# Engineering a nanobody against the toxin RelE

The target was the addiction module toxin RelE from Pasteurellaceae: MYQVYSANKYIQEFIDKKVSDSDYQRLMDVLEFMPNTRPFWGVTRFKYIFLNGIFLLYEIDETNKLVVILGVKFNNERKTFNFTRTPTQIKTIQKWINS

The starting binder was a 126-residue nanobody: QVQLVESGGGLVQAGDSLRLSCAASGRASSIYTMAWFRQAPGKEREFVAAIRRNSGSTYYADSVRGRFTISKDNAKNTVNLRMNSLKSEDTAIYYCAAFLYVDVDDPSDEDDYDYWGQGTQVTVSS

This is the structural model for those sequences.
């Protein structure tokens, strides 16, 4: 079973305010128990879920059994890049996961 | 989204021990850090101790280091504060607090905590 956390306060605020309890439970069922079953997002090491209009981006630290939610938004195809991380931002997130 | 409930406060004599508990419910499995803060009458709220849920790493204010021990029970989503060698200066309302995100290096800043309990009174008579 994986421990699941948000990368920062803004991600957590979105989850708290915008994600229903039923969608939250469905997302957590995947993230806590089956996070490795989801596809990678492009050529990155990050994985993603689409569920009920929610796009959720995450990374797995298998050594520590951690899942860190790196981004979350309502699915708006024109705005998906708002959760895209540059190589520099990805490196920063990886530092936090590994610290 | 997370509810925190403290228990275990009371009146004790200086030198006594006391154990506080904080139970988390709601979306509690996502809590990254839980902490205790305290506020004495006429003083600002101050950090006491914190514990990271995943690593078990602990943090203490200098005023309580060596006397207080924070511990966790992840199965129950609870955190305990064992307070030994209590002094009159430890008299305060003790608050449990939590946040759910990883990008905080120093857990002693109360502004990083999104969820707070109602508080439990600890009174240490001389």
């Amino acid at each position: 079973m994986y421990q699941v956390y948000s990368a920062n306060k803004y991600i957590q605020e979105f989850i708290d305010k915008k994600v229903s309890d039923s969608d939250y439970q469905r997302l957590m069922d995947v993230l806590e128990f089956m996070p490795n079953t989801r596809p990678f997002w492009g050529v990155t090491r990050f994985k993603y879920i689409f569920l009920n209009g929610i796009f959720l981006l995450y990374e797995i630290d298998e050594t520590n059994k951690l899942v860190v939610i790196l981004g979350v938004k309502f699915n708006n195809e024109r705005k998906t890049f708002n959760f895209t991380r540059t190589p520099t931002q990805i490196k920063t997130i990886q530092k936090w996961i590994n610290s | 989204q997370v509810q925190l409930v403290e228990s275990g406060g009371g009146l004790v004599q200086a030198g006594d021990s006391l154990r506080l508990s904080c139970a988390a419910s709601g979306r509690a499995s996502s809590i990254y850090t839980m902490a205790w803060f305290r506020q004495a009458p006429g003083k600002e709220r101050e950090f006491v101790a914190a514990i990271r849920r995943n690593s078990g790493s602990t943090y203490y204010a200098d005023s309580v280091r060596g006397r207080f021990t924070i511990s966790k029970d992840n199965a129950k989503n609870t955190v305990n504060l064992r307070m030994n060698s209590l002094k009159s200066e430890d008299t305060a309302i003790y608050y449990c607090a939590a946040f759910l995100y990883v990008d905080v290096d120093d857990p002693s800043d109360e502004d990083d905590y999104d969820y707070w309990g109602q508080g439990t009174q600890v009174t240490v008579s001389s």

The site on RelE centred on a strand carrying Tyr5 and Ser6 and the helix running from Lys9 to Asp16, with Asp21, Tyr24 and Trp96 also within reach. The nanobody's third complementarity-determining region (CDR3) paired its backbone with target Ser6 and Ala7, while CDR1 and CDR2 touched the surrounding surface. Residues are numbered sequentially along each chain, not by an antibody scheme.

All structures, and every verdict on whether binding rose, fell or held, were computed rather than measured. Each mutant was built from and compared with the current lead, the best design up to that point.

## Asn54Ser and Asp114Ser

Together, Asn54Ser and Asp114Ser were predicted to strengthen binding greatly. In CDR2, Asn54 had rested against target Tyr5 and Leu66, whereas the smaller serine touched only Tyr5. In CDR3, position 114 exchanged a salt bridge with target Lys9 for a hydrogen bond to target Gln12. The binder's Leu100 backbone also bonded to that glutamine, and its Tyr115 settled against target Asp16. A closer fit along the helix may have outweighed the lost charge pair, although neither substitution was tested alone. This mutant became the current lead.

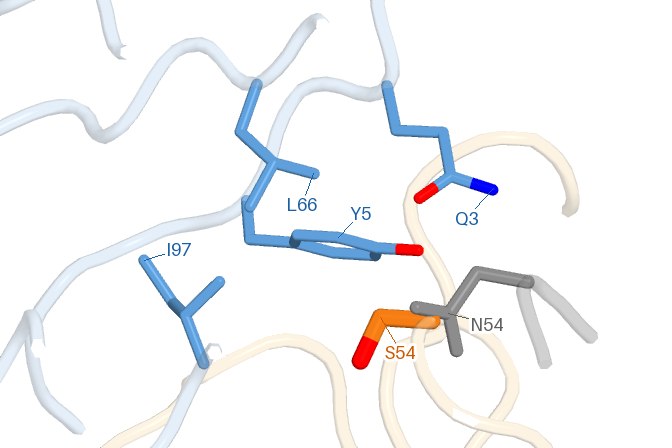
Asn54Ser near target Gln3, Tyr5, Leu66 and Ile97, with the old side chain gray, the new one orange and target residues blue. In every panel, a dashed line is a polar contact in that particular model; only those that persist from model to model count as bonds in the text.

## Arg53Phe

Predicted affinity was higher with Arg53Phe in CDR2. Both side chains only grazed target Tyr5. Elsewhere, binder Ser54 gained a hydrogen bond to the backbone of target Ile97, while binder Ser30 lost one to target Tyr24. The benefit may have come indirectly through the loop's position, since the contacts offered no clear explanation. Phe53 was carried forward.

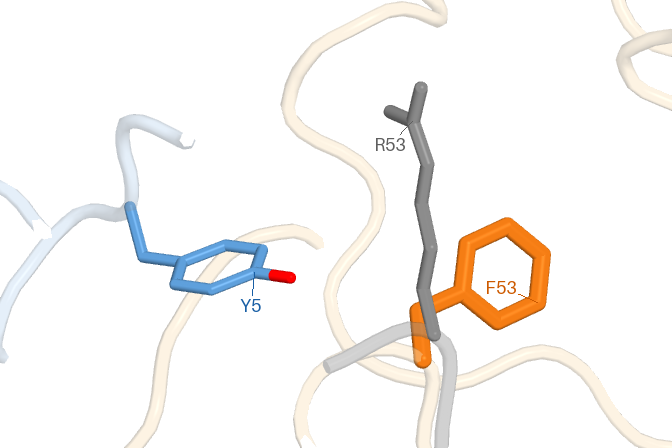
Arg53Phe beside target Tyr5.

## Asp105Asn

The CDR3 substitution Asp105Asn left predicted affinity essentially unchanged. Acid and amide alike made only glancing contact with target Trp96, suggesting that the charge mattered little here. The current lead kept Asp105.

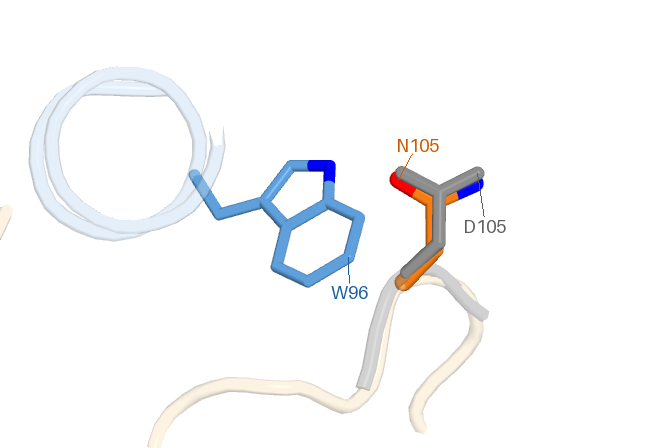
Asp105Asn beside target Trp96.

## Leu100Tyr and Tyr115Asn

The mutant combining Leu100Tyr and Tyr115Asn in CDR3 badly underperformed in silico and was discarded. Tyr100 still paired with target Ser6 and lay against target Gln12, but its backbone no longer bonded to that glutamine. Asn115 lost the hydrogen bond and packing that tyrosine had provided at target Asp16. Bonds from binder Gln1 to target Asp16 and from binder Asp111 to target Lys9 also disappeared. Extra bulk at 100, shorter reach at 115, or both could have been responsible.

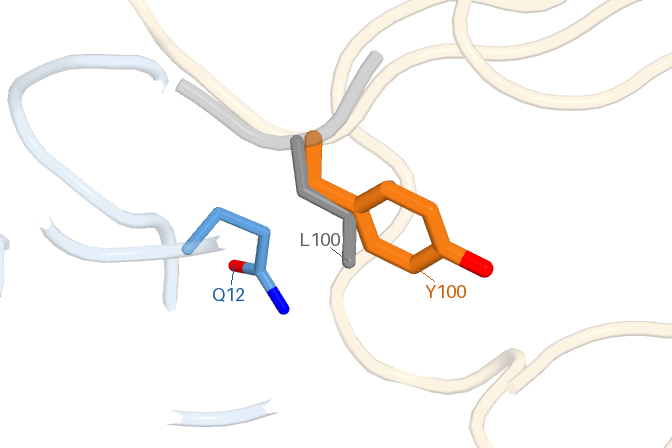
Leu100Tyr beside target Gln12.

## Arg27Ala

Arg27Ala in CDR1 was predicted to weaken binding sharply. The arginine had donated hydrogen bonds to the backbone of target Ile15 and Val19, formed a salt bridge with target Asp21 and leaned on target Tyr24. Alanine retained only the last contact. A long side chain ending in a positive guanidinium group suits such a cluster of carbonyl and carboxylate oxygens, which probably explains the loss. Arg27 stayed.

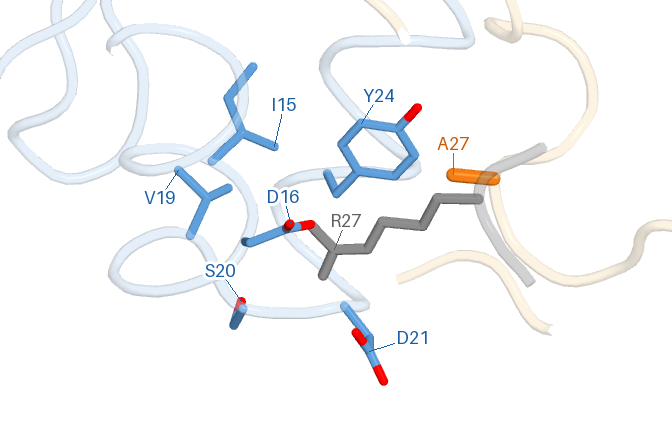
Arg27Ala among target Ile15, Val19, Asp21 and Tyr24.

## Tyr32Leu, Arg52Gly, Asp111Glu and Asp112Ser

With Tyr32Leu, Arg52Gly, Asp111Glu and Asp112Ser, predicted affinity was much lower. In CDR1, Leu32 still touched target Tyr5 but lacked tyrosine's contact with target Ile97 and its hydrogen bond to the target Trp96 backbone. In CDR2, Gly52 gave up a bond to target Ser99. In CDR3, Glu111 preserved a backbone bond to target Lys9, and Ser112 lost only a marginal contact. This suggested a looser hold on RelE's C-terminal end, without singling out one substitution. None was kept.

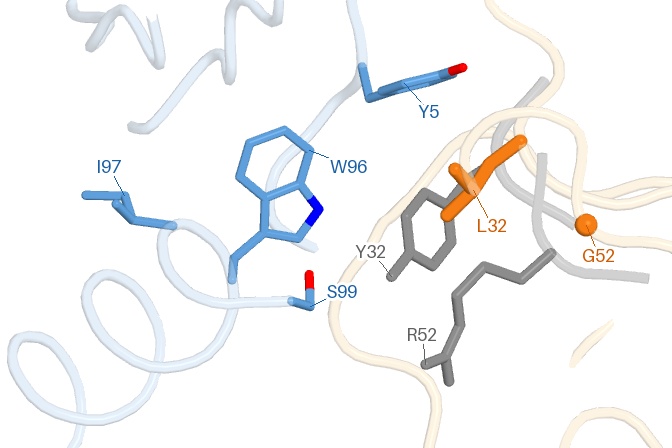
Tyr32Leu and Arg52Gly near target Tyr5, Trp96, Ile97 and Ser99.

## Ser30Asp

Ser30Asp in CDR1 underperformed the current lead by a wide margin in silico and was dropped. Serine had hydrogen-bonded to the backbone of target Val4. The mutant could not be placed reliably on RelE, so its contacts were unknown. One possibility is that this spot poorly accommodated a larger, charged group.

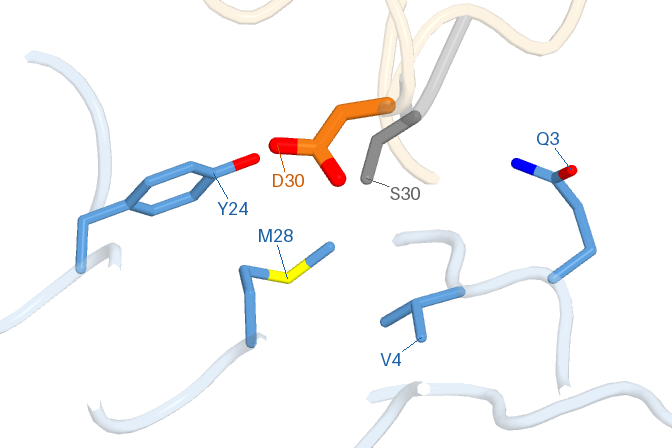
Ser30Asp laid onto the earlier design's pose, near target Gln3, Val4, Tyr24 and Met28.

## Ser57Ala and Asp103Tyr

Pairing Ser57Ala in CDR2 with Asp103Tyr in CDR3 lowered predicted affinity. Alanine lacked the hydroxyl that had bonded to the target Ser99 backbone. Asp103 had paired its backbone with target Ala7 and nestled against target Asn8 and Trp96, but Tyr103 made no lasting contact. Binder Tyr32, Arg52 and Ser54 also lost bonds to RelE's C-terminal end. The bulky ring may have displaced this edge of the interface, though its effect could not be separated from alanine's. Both were rejected.

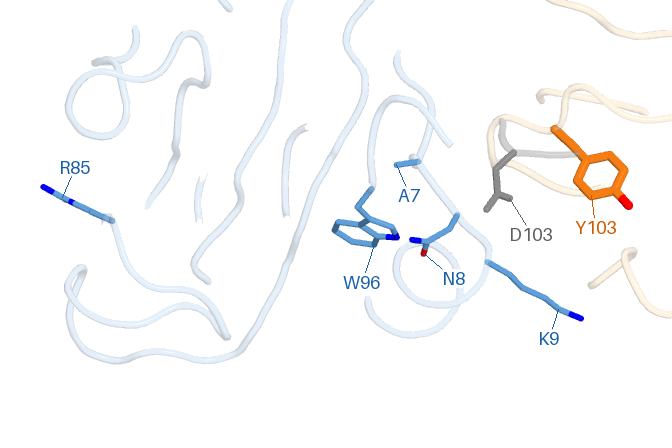
Asp103Tyr near target Ala7, Asn8, Lys9, Arg85 and Trp96.

## Tyr101Arg

Tyr101Arg in CDR3 was predicted to weaken binding. Tyrosine had spread across target Ser6, Asn8, Lys9 and Gln12. Arginine lost the glutamine contact, and hydrogen bonds from binder Gln1, Tyr32 and Arg52 also disappeared. A rigid ring probably filled this surface better than a flexible chain bringing positive charge near target Lys9. The current lead was unchanged.

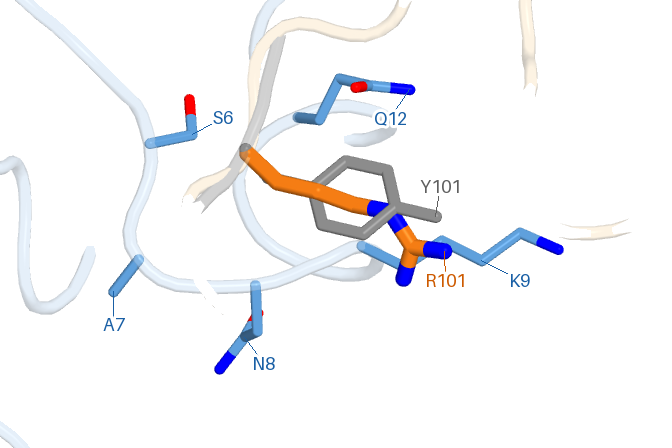
Tyr101Arg near target Ser6, Ala7, Asn8, Lys9 and Gln12.

## Phe99Val

The CDR3 mutant Phe99Val underperformed in silico and was set aside. Binder Phe99 had merely brushed target Gln12, yet with valine, hydrogen bonds were lost from binder Gln1, Arg52 and Leu100 to target Asp16, Ser99 and Gln12, respectively. The ring may have supported the shape of the binding loops, a role that requires little direct contact.

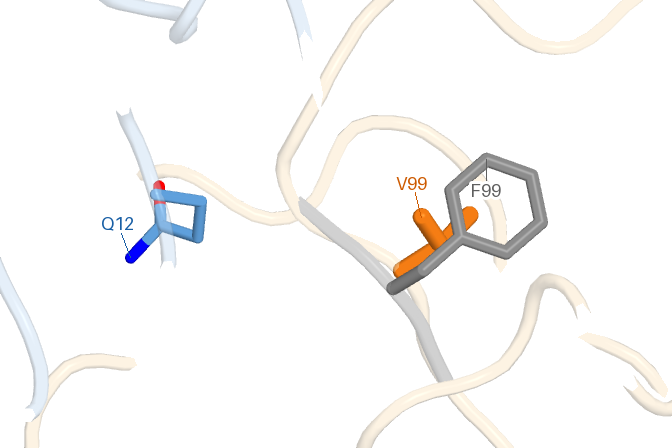
Phe99Val beside target Gln12.

## Arg27Trp

Predicted affinity fell steeply with Arg27Trp. Tryptophan lay against target Ile15, Asp16 and Tyr24 and hydrogen-bonded to target Asp21, but the salt bridge and arginine's bonds to the target backbone were gone. Since both alanine and tryptophan fared poorly, the site appeared to need arginine's charge and hydrogen-bond donors more than bulk. Arg27 was again retained.

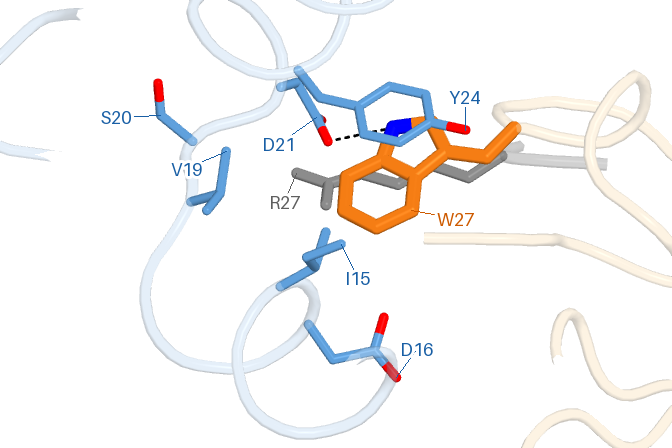
Arg27Trp among target Ile15, Asp16, Val19, Asp21 and Tyr24.

## Ser30Arg

Ser30Arg was predicted to weaken binding and was not adopted. Arginine lost serine's bond to the target Val4 backbone, although it touched target Val4, Ile15 and Met28 and bonded to target Ser6 and Tyr24. These added contacts may not have repaid the cost of placing a charge among hydrophobic residues, an interpretation that also fitted Ser30Asp.

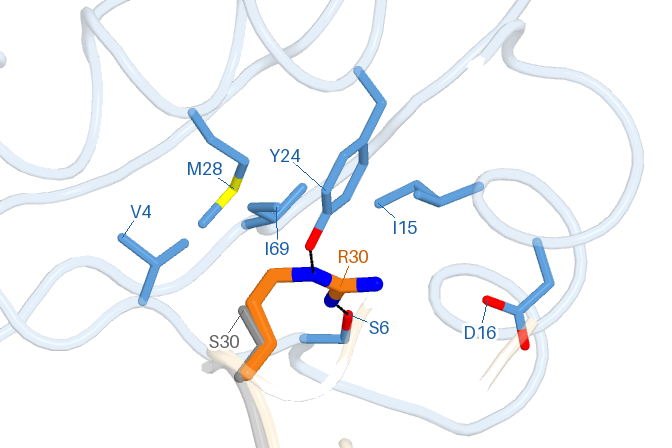
Ser30Arg among target Val4, Ser6, Ile15, Tyr24 and Met28.

## Ile31Leu, Arg52Lys, Ser55Lys and Asp112Glu

The combination of Ile31Leu, Arg52Lys, Ser55Lys and Asp112Glu gave far lower predicted affinity. Binder positions 31 and 112 remained peripheral, and Lys52 preserved the bond to target Ser99. In CDR2, Lys55 bonded to the backbone of target Asn98 instead of Ser99 and packed against that asparagine. These modest changes did not explain so large a loss. The current lead stood.

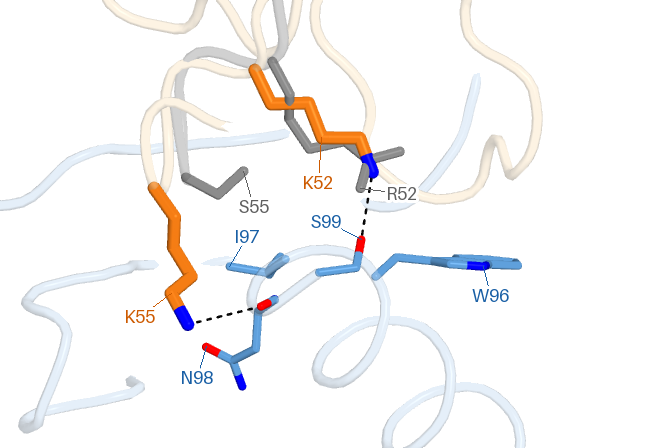
Ser55Lys and Arg52Lys near target Trp96, Ile97, Asn98 and Ser99.

## Val102Ile

Val102Ile in CDR3 roughly matched the current lead in silico. Isoleucine maintained backbone pairing with target Ser6 and packing against target Tyr5 and Ala7, while trading target Ile97 for Val68. Binder Tyr32, Arg52 and Ser54 lost hydrogen bonds, which the new packing perhaps offset. Val102 was kept.

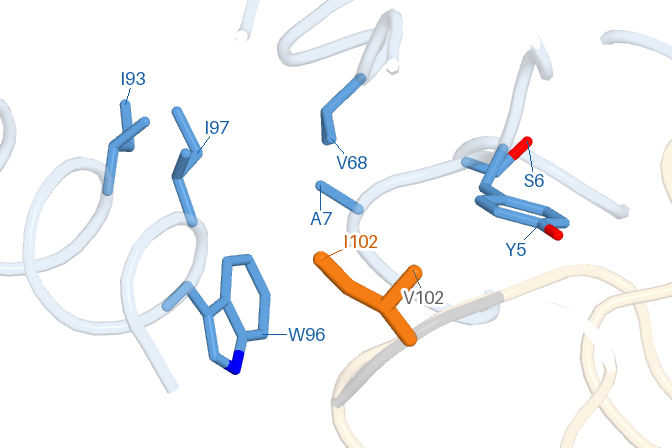
Val102Ile among target Tyr5, Ser6, Ala7, Val68 and Ile97.

## Ile31Val, Tyr101Phe, Val104Ile and Asp105Trp

Ile31Val, Tyr101Phe, Val104Ile and Asp105Trp were jointly predicted to weaken binding greatly. Phe101 left tyrosine's patch for target Gln12, Ile15, Asp16 and Tyr24, and Trp105 lay against target Tyr5 and Trp96. Binder positions 31 and 104 made little or no contact, while binder Gln1 lost contacts with target Asp16. The nanobody appeared to have shifted into a less favorable pose, which could not be traced to any one substitution. The mutant was discarded.

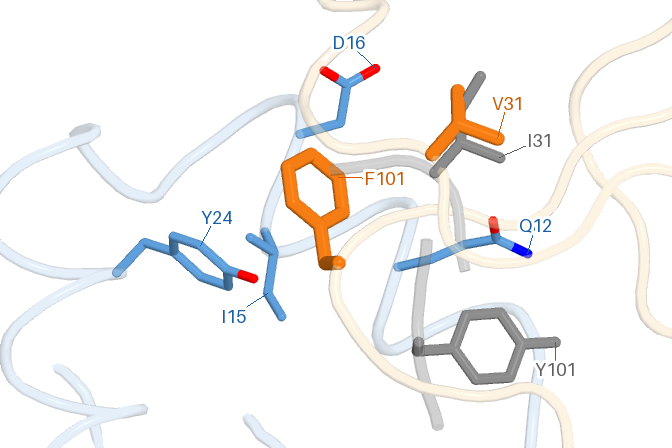
Tyr101Phe and Ile31Val with target Gln12, Ile15, Asp16 and Tyr24, the old binder laid onto the new pose.

## Phe53Gln, Tyr101Leu, Val104Asp and Tyr115Val

The mutant bearing Phe53Gln, Tyr101Leu, Val104Asp and Tyr115Val severely underperformed in silico and went no further. No dependable model of its complex emerged. Removing the rings of binder Tyr101, which had covered target Ser6, Asn8, Lys9 and Gln12, and binder Tyr115, which had held target Asp16, was a plausible but unproven cause.

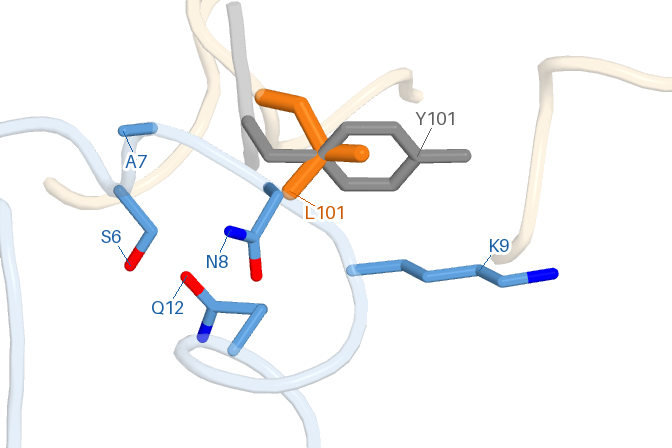
Tyr101Leu with target Ser6, Ala7, Asn8, Lys9 and Gln12.

## Tyr32His, Ser57Arg, Leu100Gly and Tyr101Phe

Tyr32His, Ser57Arg, Leu100Gly and Tyr101Phe were jointly predicted to strengthen binding. His32 retained only the contact with target Tyr5, and Arg57 rested on target Ser99 instead of bonding to it. Gly100 lost leucine's packing but kept its backbone bonds to target Ser6 and Gln12, and binder Tyr115 now touched that glutamine. Phe101 covered the same patch as tyrosine, suggesting that the hydroxyl was dispensable. The contacts did not reveal which substitution helped. All four entered the current lead.

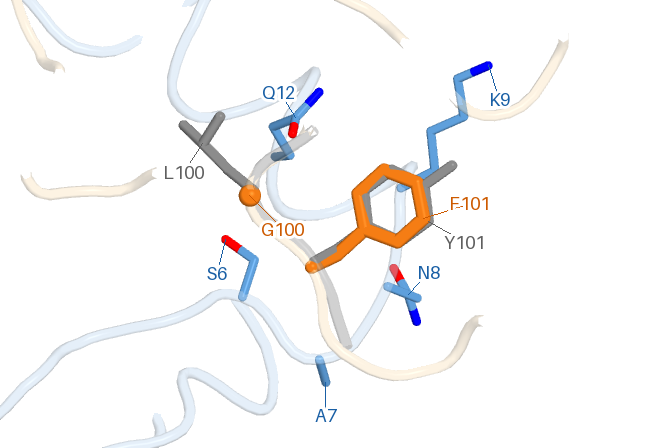
Tyr101Phe and Leu100Gly near target Ser6, Ala7, Asn8, Lys9 and Gln12.

## Gly100Leu

The reversion Gly100Leu made predicted affinity much lower. Leucine kept the backbone bonds and regained packing against target Gln12, while binder Ser30 recovered its bond to target Val4, so contacts alone did not explain the decline. This single substitution showed that the predictions favored glycine in this background. Glycine may have relieved crowding or backbone strain, consistent with the poor showing of the earlier mutant containing Tyr100. Gly100 remained.

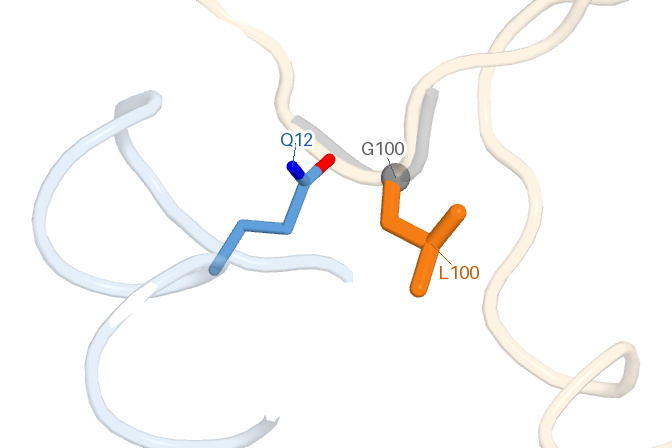
Gly100Leu beside target Gln12.

## Ser29Gln, Arg52Tyr, Phe101Asp and Asp112Asn

Combining Ser29Gln, Arg52Tyr, Phe101Asp and Asp112Asn was predicted to weaken binding drastically, and the mutant's placement was uncertain. In the current lead, Ser29 bonded to target Glu32, Arg52 bonded to the target Trp96 backbone, and Asp112 skimmed target Lys9. Disrupting those bonds or replacing the binder's Phe101 ring with a small acid could have been costly. None of the substitutions was retained.

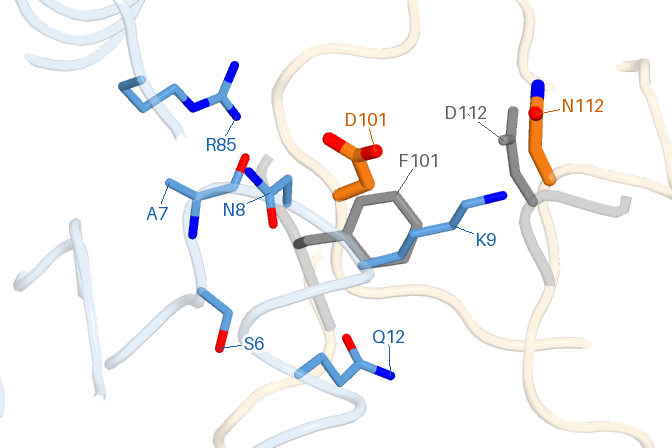
Phe101Asp and Asp112Asn with target Ser6, Asn8, Lys9, Gln12 and Arg85.

## The resulting design

The best design overall carried Tyr32His, Arg53Phe, Asn54Ser, Ser57Arg, Leu100Gly, Tyr101Phe and Asp114Ser. It far outperformed the starting nanobody in silico, and its interface was modelled with confidence.

Its sequence was: QVQLVESGGGLVQAGDSLRLSCAASGRASSIHTMAWFRQAPGKEREFVAAIRFSSGRTYYADSVRGRFTISKDNAKNTVNLRMNSLKSEDTAIYYCAAFGFVDVDDPSDEDDYSYWGQGTQVTVSS

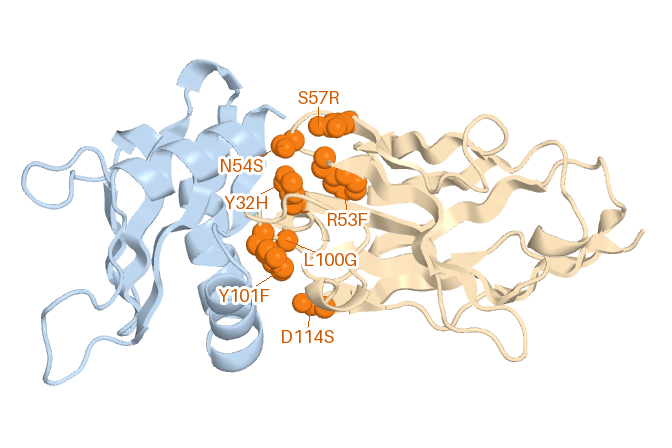
The whole final complex, with RelE pale blue, the nanobody pale orange and side chains that differ from the start as orange spheres.

## What RelE wants from a binder

The predictions favored a CDR3 whose backbone at positions 100, 102 and 103 paired with target Ser6 and Ala7. Along this stretch they preferred glycine at 100, an aromatic ring at 101, and valine or isoleucine at 102, with binder Phe99 as a likely support. In CDR1, they favored arginine at 27 to engage target Asp21 and nearby backbone oxygens, and a small, neutral serine at 30. In CDR2, phenylalanine was preferred to arginine at 53.

Combined substitutions gave more tentative support to binder Ser114 and Tyr115 against target Gln12 and Asp16, and to polar CDR2 residues along RelE's C-terminal end.

The predictions argued against replacing binder Arg27, placing charge at 30 or 101, shrinking 99, or adding bulk at 100 and possibly 103. Extra contacts alone did not ensure higher predicted affinity.